Mutating a minibinder against a DUF1476 domain-containing protein

The target is a DUF1476 domain-containing protein from Alphaproteobacteria.

Target sequence: MKTYDNPGKASEKKFVLEAQQEFKAESRRNKKLAVWVGELLGKSEKETKSYVTEVIMADMEEAGDEDVFRKIRADLDAANLDISDTVLRDRMRLLMEEAREEIAAEAGLL

Starting binder: DSDSSDDDEEILIEIIIKILRLIAIYEELFEDDDDDEEYEKVMEKLMEKFREALEMLAKALKKMKKQ

Structure prediction before any mutation:
Amino acid sequence: MKTYDNPGKASEKKFVLEAQQEFKAESRRNKKLAVWVGELLGKSEKETKSYVTEVIMADMEEAGDEDVFRKIRADLDAANLDISDTVLRDRMRLLMEEAREEIAAEAGLL
Amino acid sequence: DSDSSDDDEEILIEIIIKILRLIAIYEELFEDDDDDEEYEKVMEKLMEKFREALEMLAKALKKMKKQ
């Protein structure tokens, strides 16, 4: 499909496994992101768990990061938090790097 | 323009990717089992999305078999 529409049908098992690891990292990143935003918004632990589910449900609406970005942007704006789009996107990228490392370690690739 | 068999393969790959994303979400949320109440709405939405993906798959397979 995207960057993985590639060099041979014999690689189909590898493609699926790599996609699965990437999606696990994306889901982990969304959890981490929701926790971070919950801290910014002053949420309790219970409220933060609920916020995690809100972010995950936003991600289910469409593929890609933009639904998650828009949800968080709206929530930050509603709370009058002065977090720029650049800071938010940099945080999303950092947390994705962290998530990828965690998933790889759990799979024994480190 | 492309051959229909290549288009069908791309459609199947897209459906597989949607299913893999949904599985990853399920695993990530349900590794922590502290609070079932917070997960009920997510589970309902997950089941809805799985049903939609499986319906898309069934339609694609029927179309491919008729060809």
């Amino acid at each position: 499909m995207k960057t993985y529409d590639n060099p041979g049908k014999a690689s189909e098992k590898k493609f699926v496994l790599e996609a699965q690891q990437e999606f696990k990292a994306e889901s982990r990143r969304n959890k981490k992101l929701a926790v971070w935003v919950g801290e910014l918004l002053g949420k309790s632990e219970k409220e933060t768990k609920s916020y995690v589910t809100e972010v995950i449900m936003a991600d289910m609406e469409e593929a890609g990061d933009e639904d998650v970005f828009r949800k968080i942007r709206a929530d930050l704006d509603a709370a009058n938090l002065d977090i720029s789009d650049t800071v938010l996107r940099d945080r999303m990228r950092l947390l994705m790097e962290e998530a990828r490392e965690e998933i790889a370690a759990e799979a024994g690739l480190l | 323009d492309s051959d229909s068999s290549d288009d069908d393969e791309e459609i199947l790959i897209e459906i597989i990717i949607k299913i893999l994303r949904l599985i990853a979400i399920y695993e990530e949320l349900f590794e922590d089992d502290d609070d079932d109440e917070e997960y009920e709405k997510v589970m309902e939405k997950l089941m809805e999305k799985f049903r939609e993906a499986l319906e898309m798959l069934a339609k694609a397979l029927k179309k491919m078999k008729k060809q």

The structures here are models, and every effect on binding is a prediction drawn from them rather than a measurement.

Step 1. I25M/E38K is inferior by the score to the starting design, which remains the reference. Originally, I25 on the binder's first helix rests against target M60, and E38 on its second helix hydrogen bonds to target S50. The variant cannot be placed reliably on the target, so there are no new contacts to interpret, and neither mutation can be singled out.

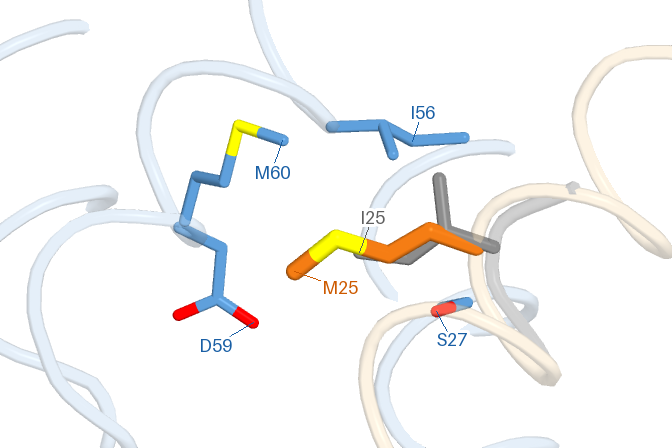
I25M near target S27, I56, D59 and M60, with the old side chain gray, the new one orange and the target's residues blue. The close-ups each come from a single predicted structure, whose polar contacts are dashed; the text follows the consensus of the predictions, so the two can differ.

Step 2. D32N leaves the score essentially unchanged and is not kept. Binder position 32, on the first helix, makes no consistent target contact as either aspartate or asparagine. Removing the charge seems to matter little while the side chain has no partner.

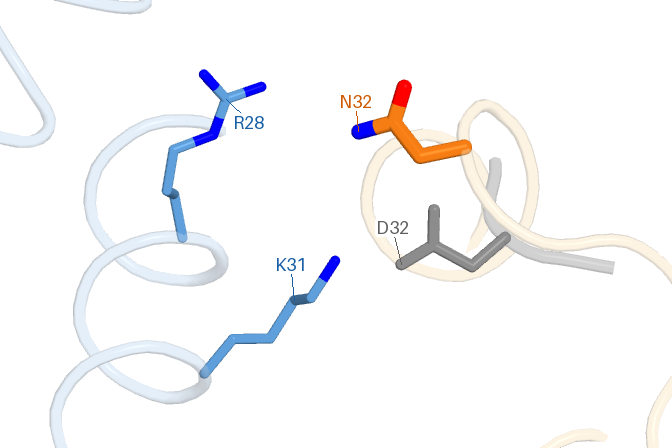
D32N with target R28 and K31.

Step 3. D34S is computed to be neutral, so the reference stays. D34, in the loop between the binder's helices, only grazes target K49, and the shorter, uncharged serine finds no regular partner. There is apparently little to lose in this pose.

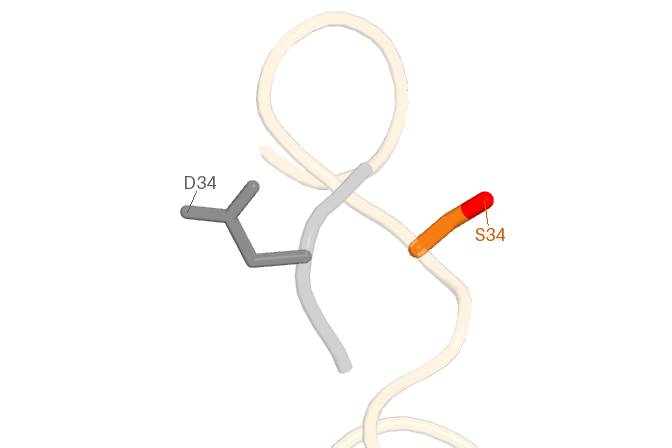
D34S, with the old binder laid onto the new pose and no target residue close enough to draw.

Step 4. Combined as D32N/D34S, the two mutations again score about level with the reference and are dropped. Neither binder N32 nor S34 engages the target consistently, so taking away both negative charges adds nothing to the interface here.

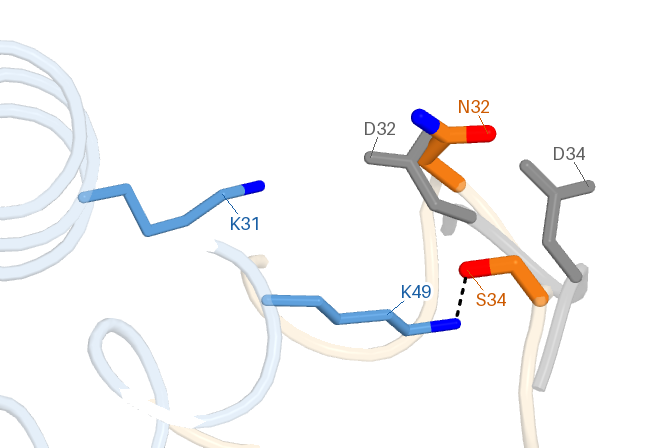
D32N/D34S with target K31 and K49.

Step 5. L29Q/E38A is computed to be strongly unfavorable. In the reference, L29 on the binder's first helix packs against target I56, while binder E38 hydrogen bonds to target S50. The variant has no dependable pose. Glutamine puts a polar group at a hydrophobic contact and alanine cannot make the side-chain hydrogen bond, so either could plausibly contribute.

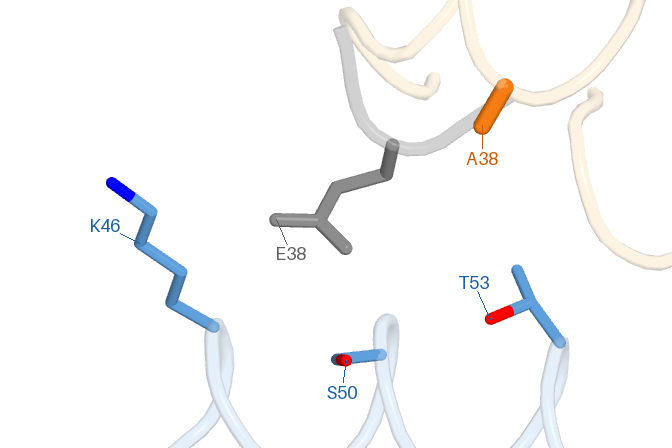
E38A near target K46, S50 and T53, with the variant laid onto the earlier design's pose.

Step 6. L20G/E31D is inferior by the score. L20, on the binder's first helix, covers target V16 and F23, whereas glycine hardly reaches target Q20 and F23. Binder position 31 is marginal either way, brushing target R28 before and target K31 after. The likelier cause is the glycine, which removes packing and tends to destabilize helices, though it is not tested alone.

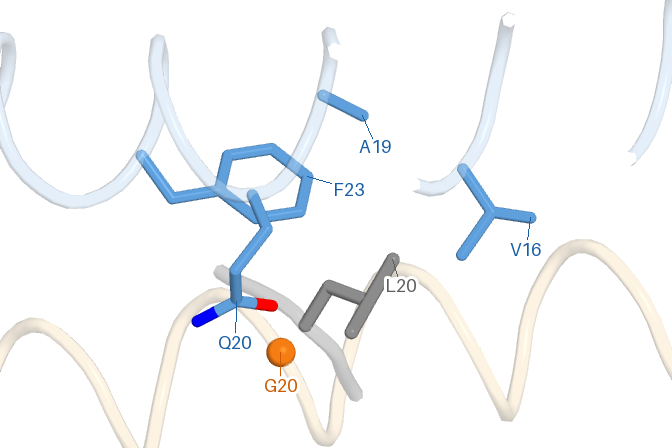
L20G with target V16, A19, Q20 and F23.

Step 7. For E38Q/V42N, the computed effect is unfavorable. Binder Q38 loses the hydrogen bond to target S50. N42, on the second helix, still lies against target T53 and M57 as valine did, but brings a polar amide to a largely nonpolar spot. The binder's first helix gains some packing, while its K45 loses both target M60 and the salt bridge to target E61. The exchange appears to be a poor one.

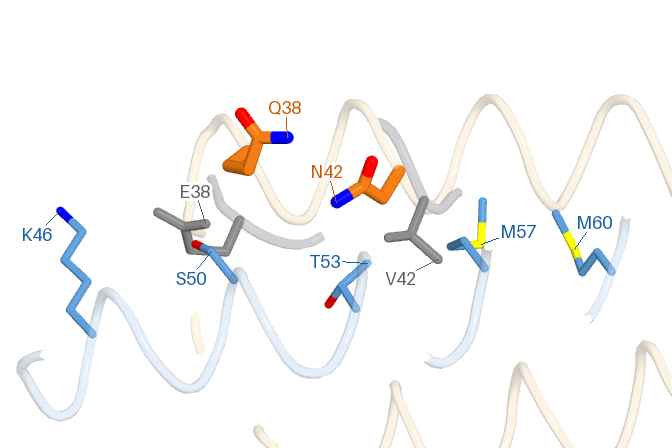
E38Q/V42N with target K46, S50, T53, M57 and M60.

Step 8. D32N/V42A is superior by the score and becomes the reference. Binder A42 keeps target M57 but gives up target T53. N32, previously idle, now hydrogen bonds to target T53 and the backbone of target K49, and packs against target V52. Binder L22 also reaches target M60, and binder R21 bonds to the backbone of target E62, although binder E28 loses its salt bridge to target K31.

Since D32N alone was neutral, V42A is needed for the gain, either by itself or in partnership. My reading is that the smaller side chain lets the helices settle differently, bringing the asparagine within reach.

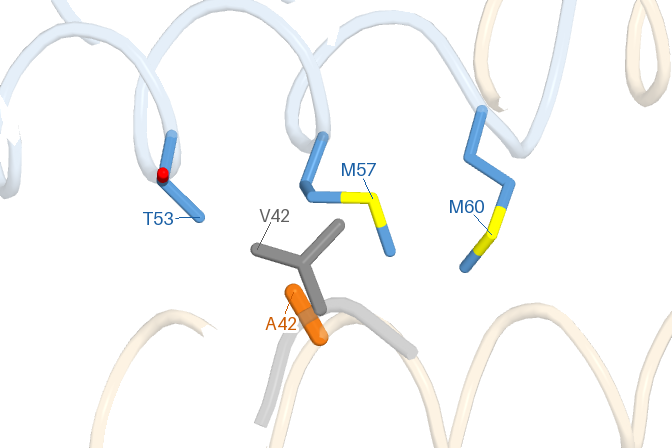
V42A with target T53, M57 and M60.

Step 9. L22V/D34L is computed to be unfavorable against this new reference. Shortening binder L22, on the first helix, removes its contact with target M60. In the loop, L34 leans on target T53 rather than target K49. Binder R21 also loses its hydrogen bonds to the backbone of target D59 and E62, suggesting a looser fit around the target's loop.

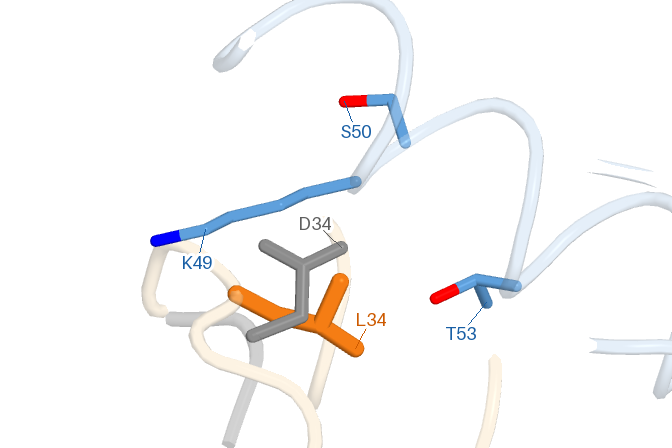
D34L with target K49, S50 and T53.

Step 10. By the score, L20F/L29Y is inferior. Binder F20 retains target V16 and Q20 but loses F23. Y29 touches more than the leucine did, covering target V52, T53 and I56 and hydrogen bonding to T53. However, binder N32 loses its hold on target K49 and V52, and binder E28 moves close to the like-charged target E106. The rings may be gaining contacts at their neighbors' expense.

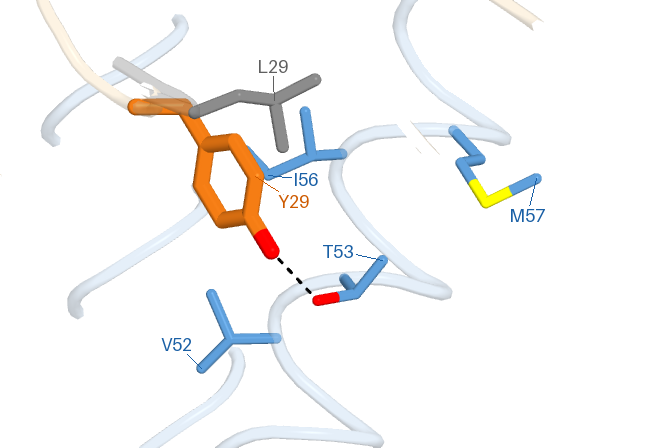
L29Y with target V52, T53, I56 and M57.

Step 11. L20V/L46F also comes out inferior by the score. The shorter binder V20 keeps target Q20 and F23 but no longer reaches V16. On the binder's second helix, F46 packs against target M60, which the leucine only skimmed, yet binder L22 and binder K49 both lose that methionine. Lost reach at 20 and crowding at 46 are both reasonable explanations.

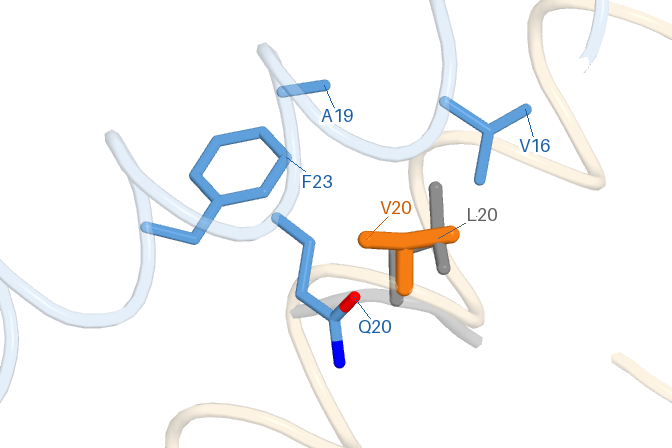
L20V with target V16, A19, Q20 and F23.

Step 12. E28Y/D36T/A42W is computed to be unfavorable. Binder E28, on the first helix, has a salt bridge to target R28, which tyrosine abandons for target V52, T53 and I56. In the loop, T36 loses the aspartate's hydrogen bond to target S50. W42 spreads over target T53, E54 and M57, while binder R21 loses its backbone bonds to target D59 and E62. The added bulk apparently fails to make up for these polar anchors.

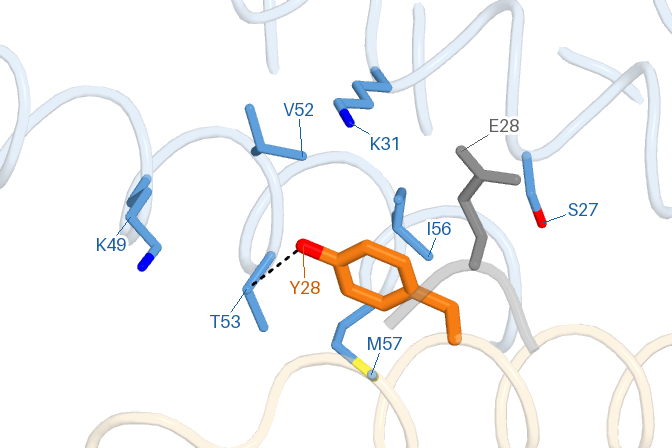
E28Y with target S27, K31, K49, V52, T53, I56 and M57.

Step 13. D34S, now made on the D32N/V42A reference, is computed to be favorable and is carried forward. Binder position 34 lies against target K49 both before and after, so the contacts do not explain the gain. Still, the comparison with step 4 is useful: the same serine that was neutral alongside N32 helps once A42 is present.

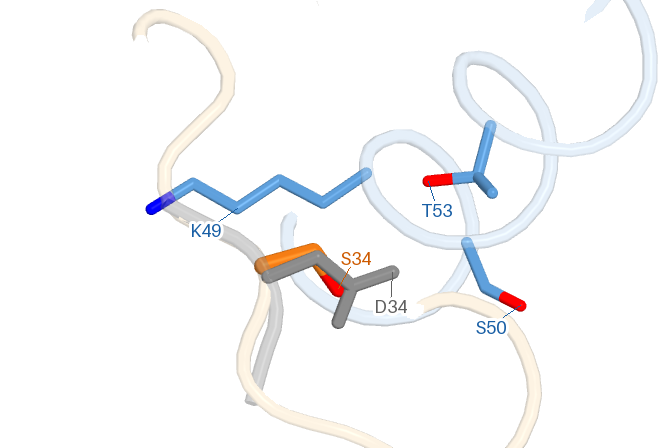
D34S with target K49, S50 and T53.

Step 14. A24L makes no clear difference to the score and is not kept. On the binder's first helix, leucine touches target F23 and K24 just as alanine does. Binder R21 gains a salt bridge to target D59, but binder E27 loses one to target K24, and binder L20 loses target V16. The position tolerates extra size, with gains and losses seemingly cancelling.

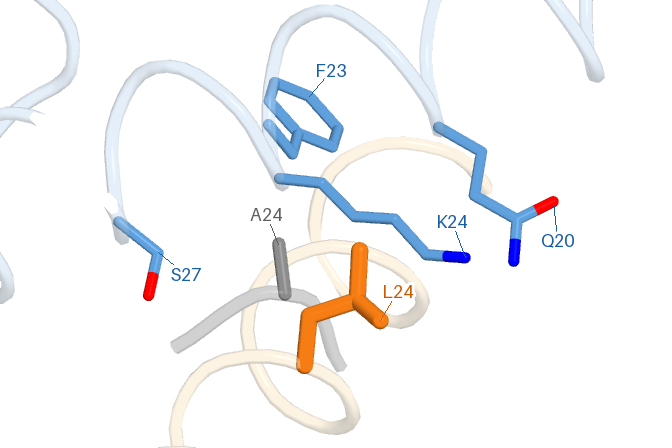
A24L with target Q20, F23, K24 and S27.

Step 15. L29F/A42V is inferior to the reference by the score. Binder L29 by now nestles against target T53, I56 and M57, whereas phenylalanine makes no lasting contact. V42 only brushes target T53 and M60, losing alanine's packing on target M57, and binder N32 lets go of target K49 and V52. This fits the idea that a small residue at 42 permits the better pose, although the ring at 29 could be responsible too.

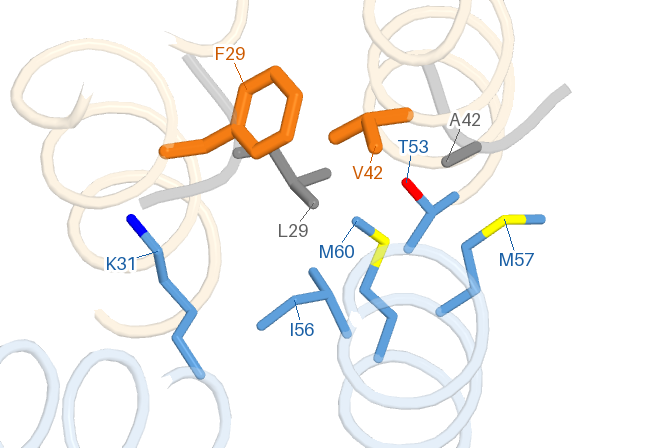
L29F/A42V with target K31, T53, I56, M57 and M60.

Step 16. I17L/I25M is superior by the score and takes over as the reference. Binder L17, on the first helix, keeps the isoleucine's contacts with target F15 and F23. M25 extends from target M60 alone to I56, M57 and M60, and binder L46 also settles against target M57. A long, flexible methionine plausibly fills this hydrophobic patch better than branched isoleucine, but I17L may share the credit.

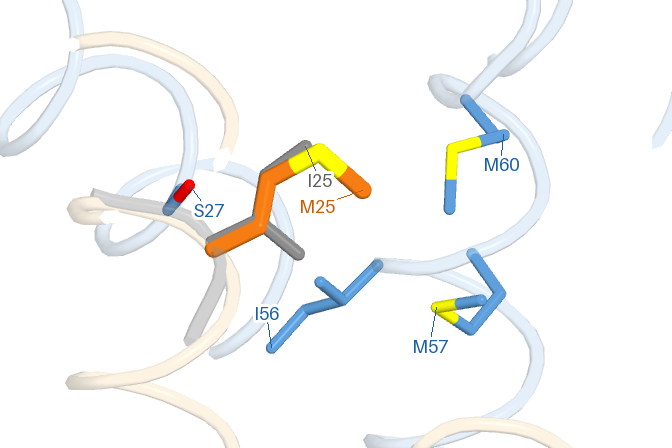
I25M with target S27, I56, M57 and M60.

Step 17. L12R/L20K/E38K is computed to be favorable and is kept. Binder L12, on the first helix, had no regular partner, while arginine forms a salt bridge with target E12. Binder K20 preserves the packing on target V16 and F23, presumably through its long carbon chain, and adds a hydrogen bond to target Q20. Binder E38 sat near the like-charged target E54, and lysine turns that repulsion into a salt bridge. Salt bridges to target K24 and K31 are lost, and the gain cannot be assigned to any one mutation.

The binder now includes both I25M and E38K, which were unfavorable together in step 1, so their effect evidently depends on the surrounding sequence.

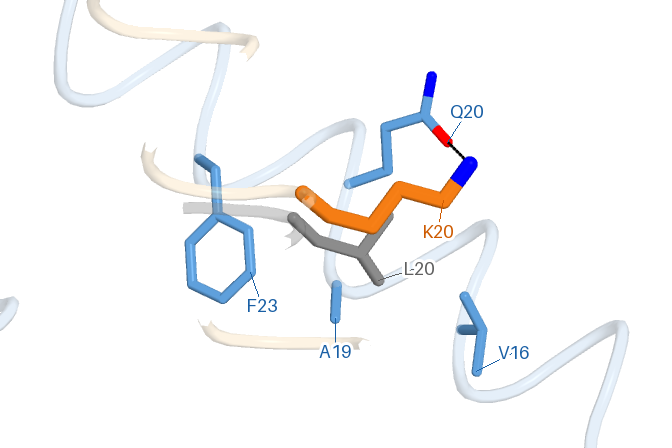
L20K with target V16, A19, Q20 and F23.

The best design overall is the one from step 17, carrying L12R/I17L/L20K/I25M/D32N/D34S/E38K/V42A. It is far superior to the start by the score, and its interface is predicted with confidence.

Final binder: DSDSSDDDEEIRIEIILKIKRLIAMYEELFENDSDDEKYEKAMEKLMEKFREALEMLAKALKKMKKQ

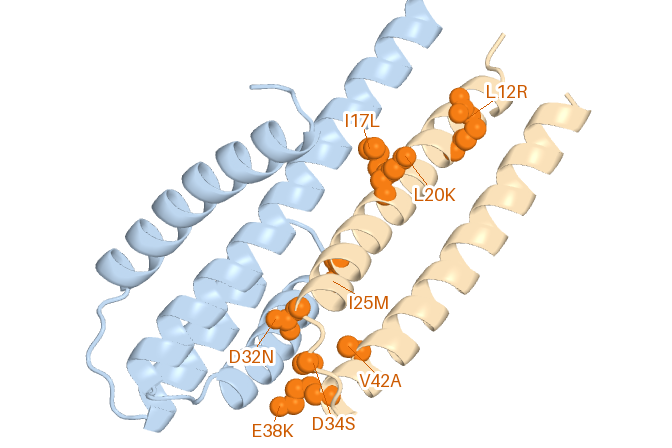
The final complex, with the target pale blue, the binder pale orange and the side chains that differ from the start as orange spheres.

For this target, the predictions favor covering two hydrophobic patches. Target F15, V16 and F23 take aliphatic side chains at binder 13 and 17, plus a long one at 20, where lysine can both pack and hydrogen bond. Target I56, M57 and M60 take methionine at binder 25 and leucines at 29 and 46, with a small alanine at 42.

Around these patches, the models favor matched polar partners. Binder R12 pairs with target E12, K38 with target E54, E28 with target R28, and binder K49 with target E61. Binder R21 grips target D59 and the nearby backbone. Binder N32, S34 and D36 hydrogen bond to the target's K49 backbone, T53 and S50, respectively.

The predictions argue against glycine or valine at binder 20, glutamine at 29, and aromatic rings at 20, 28, 29, 42 or 46, with the caveat that each was tried only alongside other mutations. Extra bulk tends to displace contacts that are already in place, and a mutation that does nothing in one pose can be worth retesting after the pose shifts.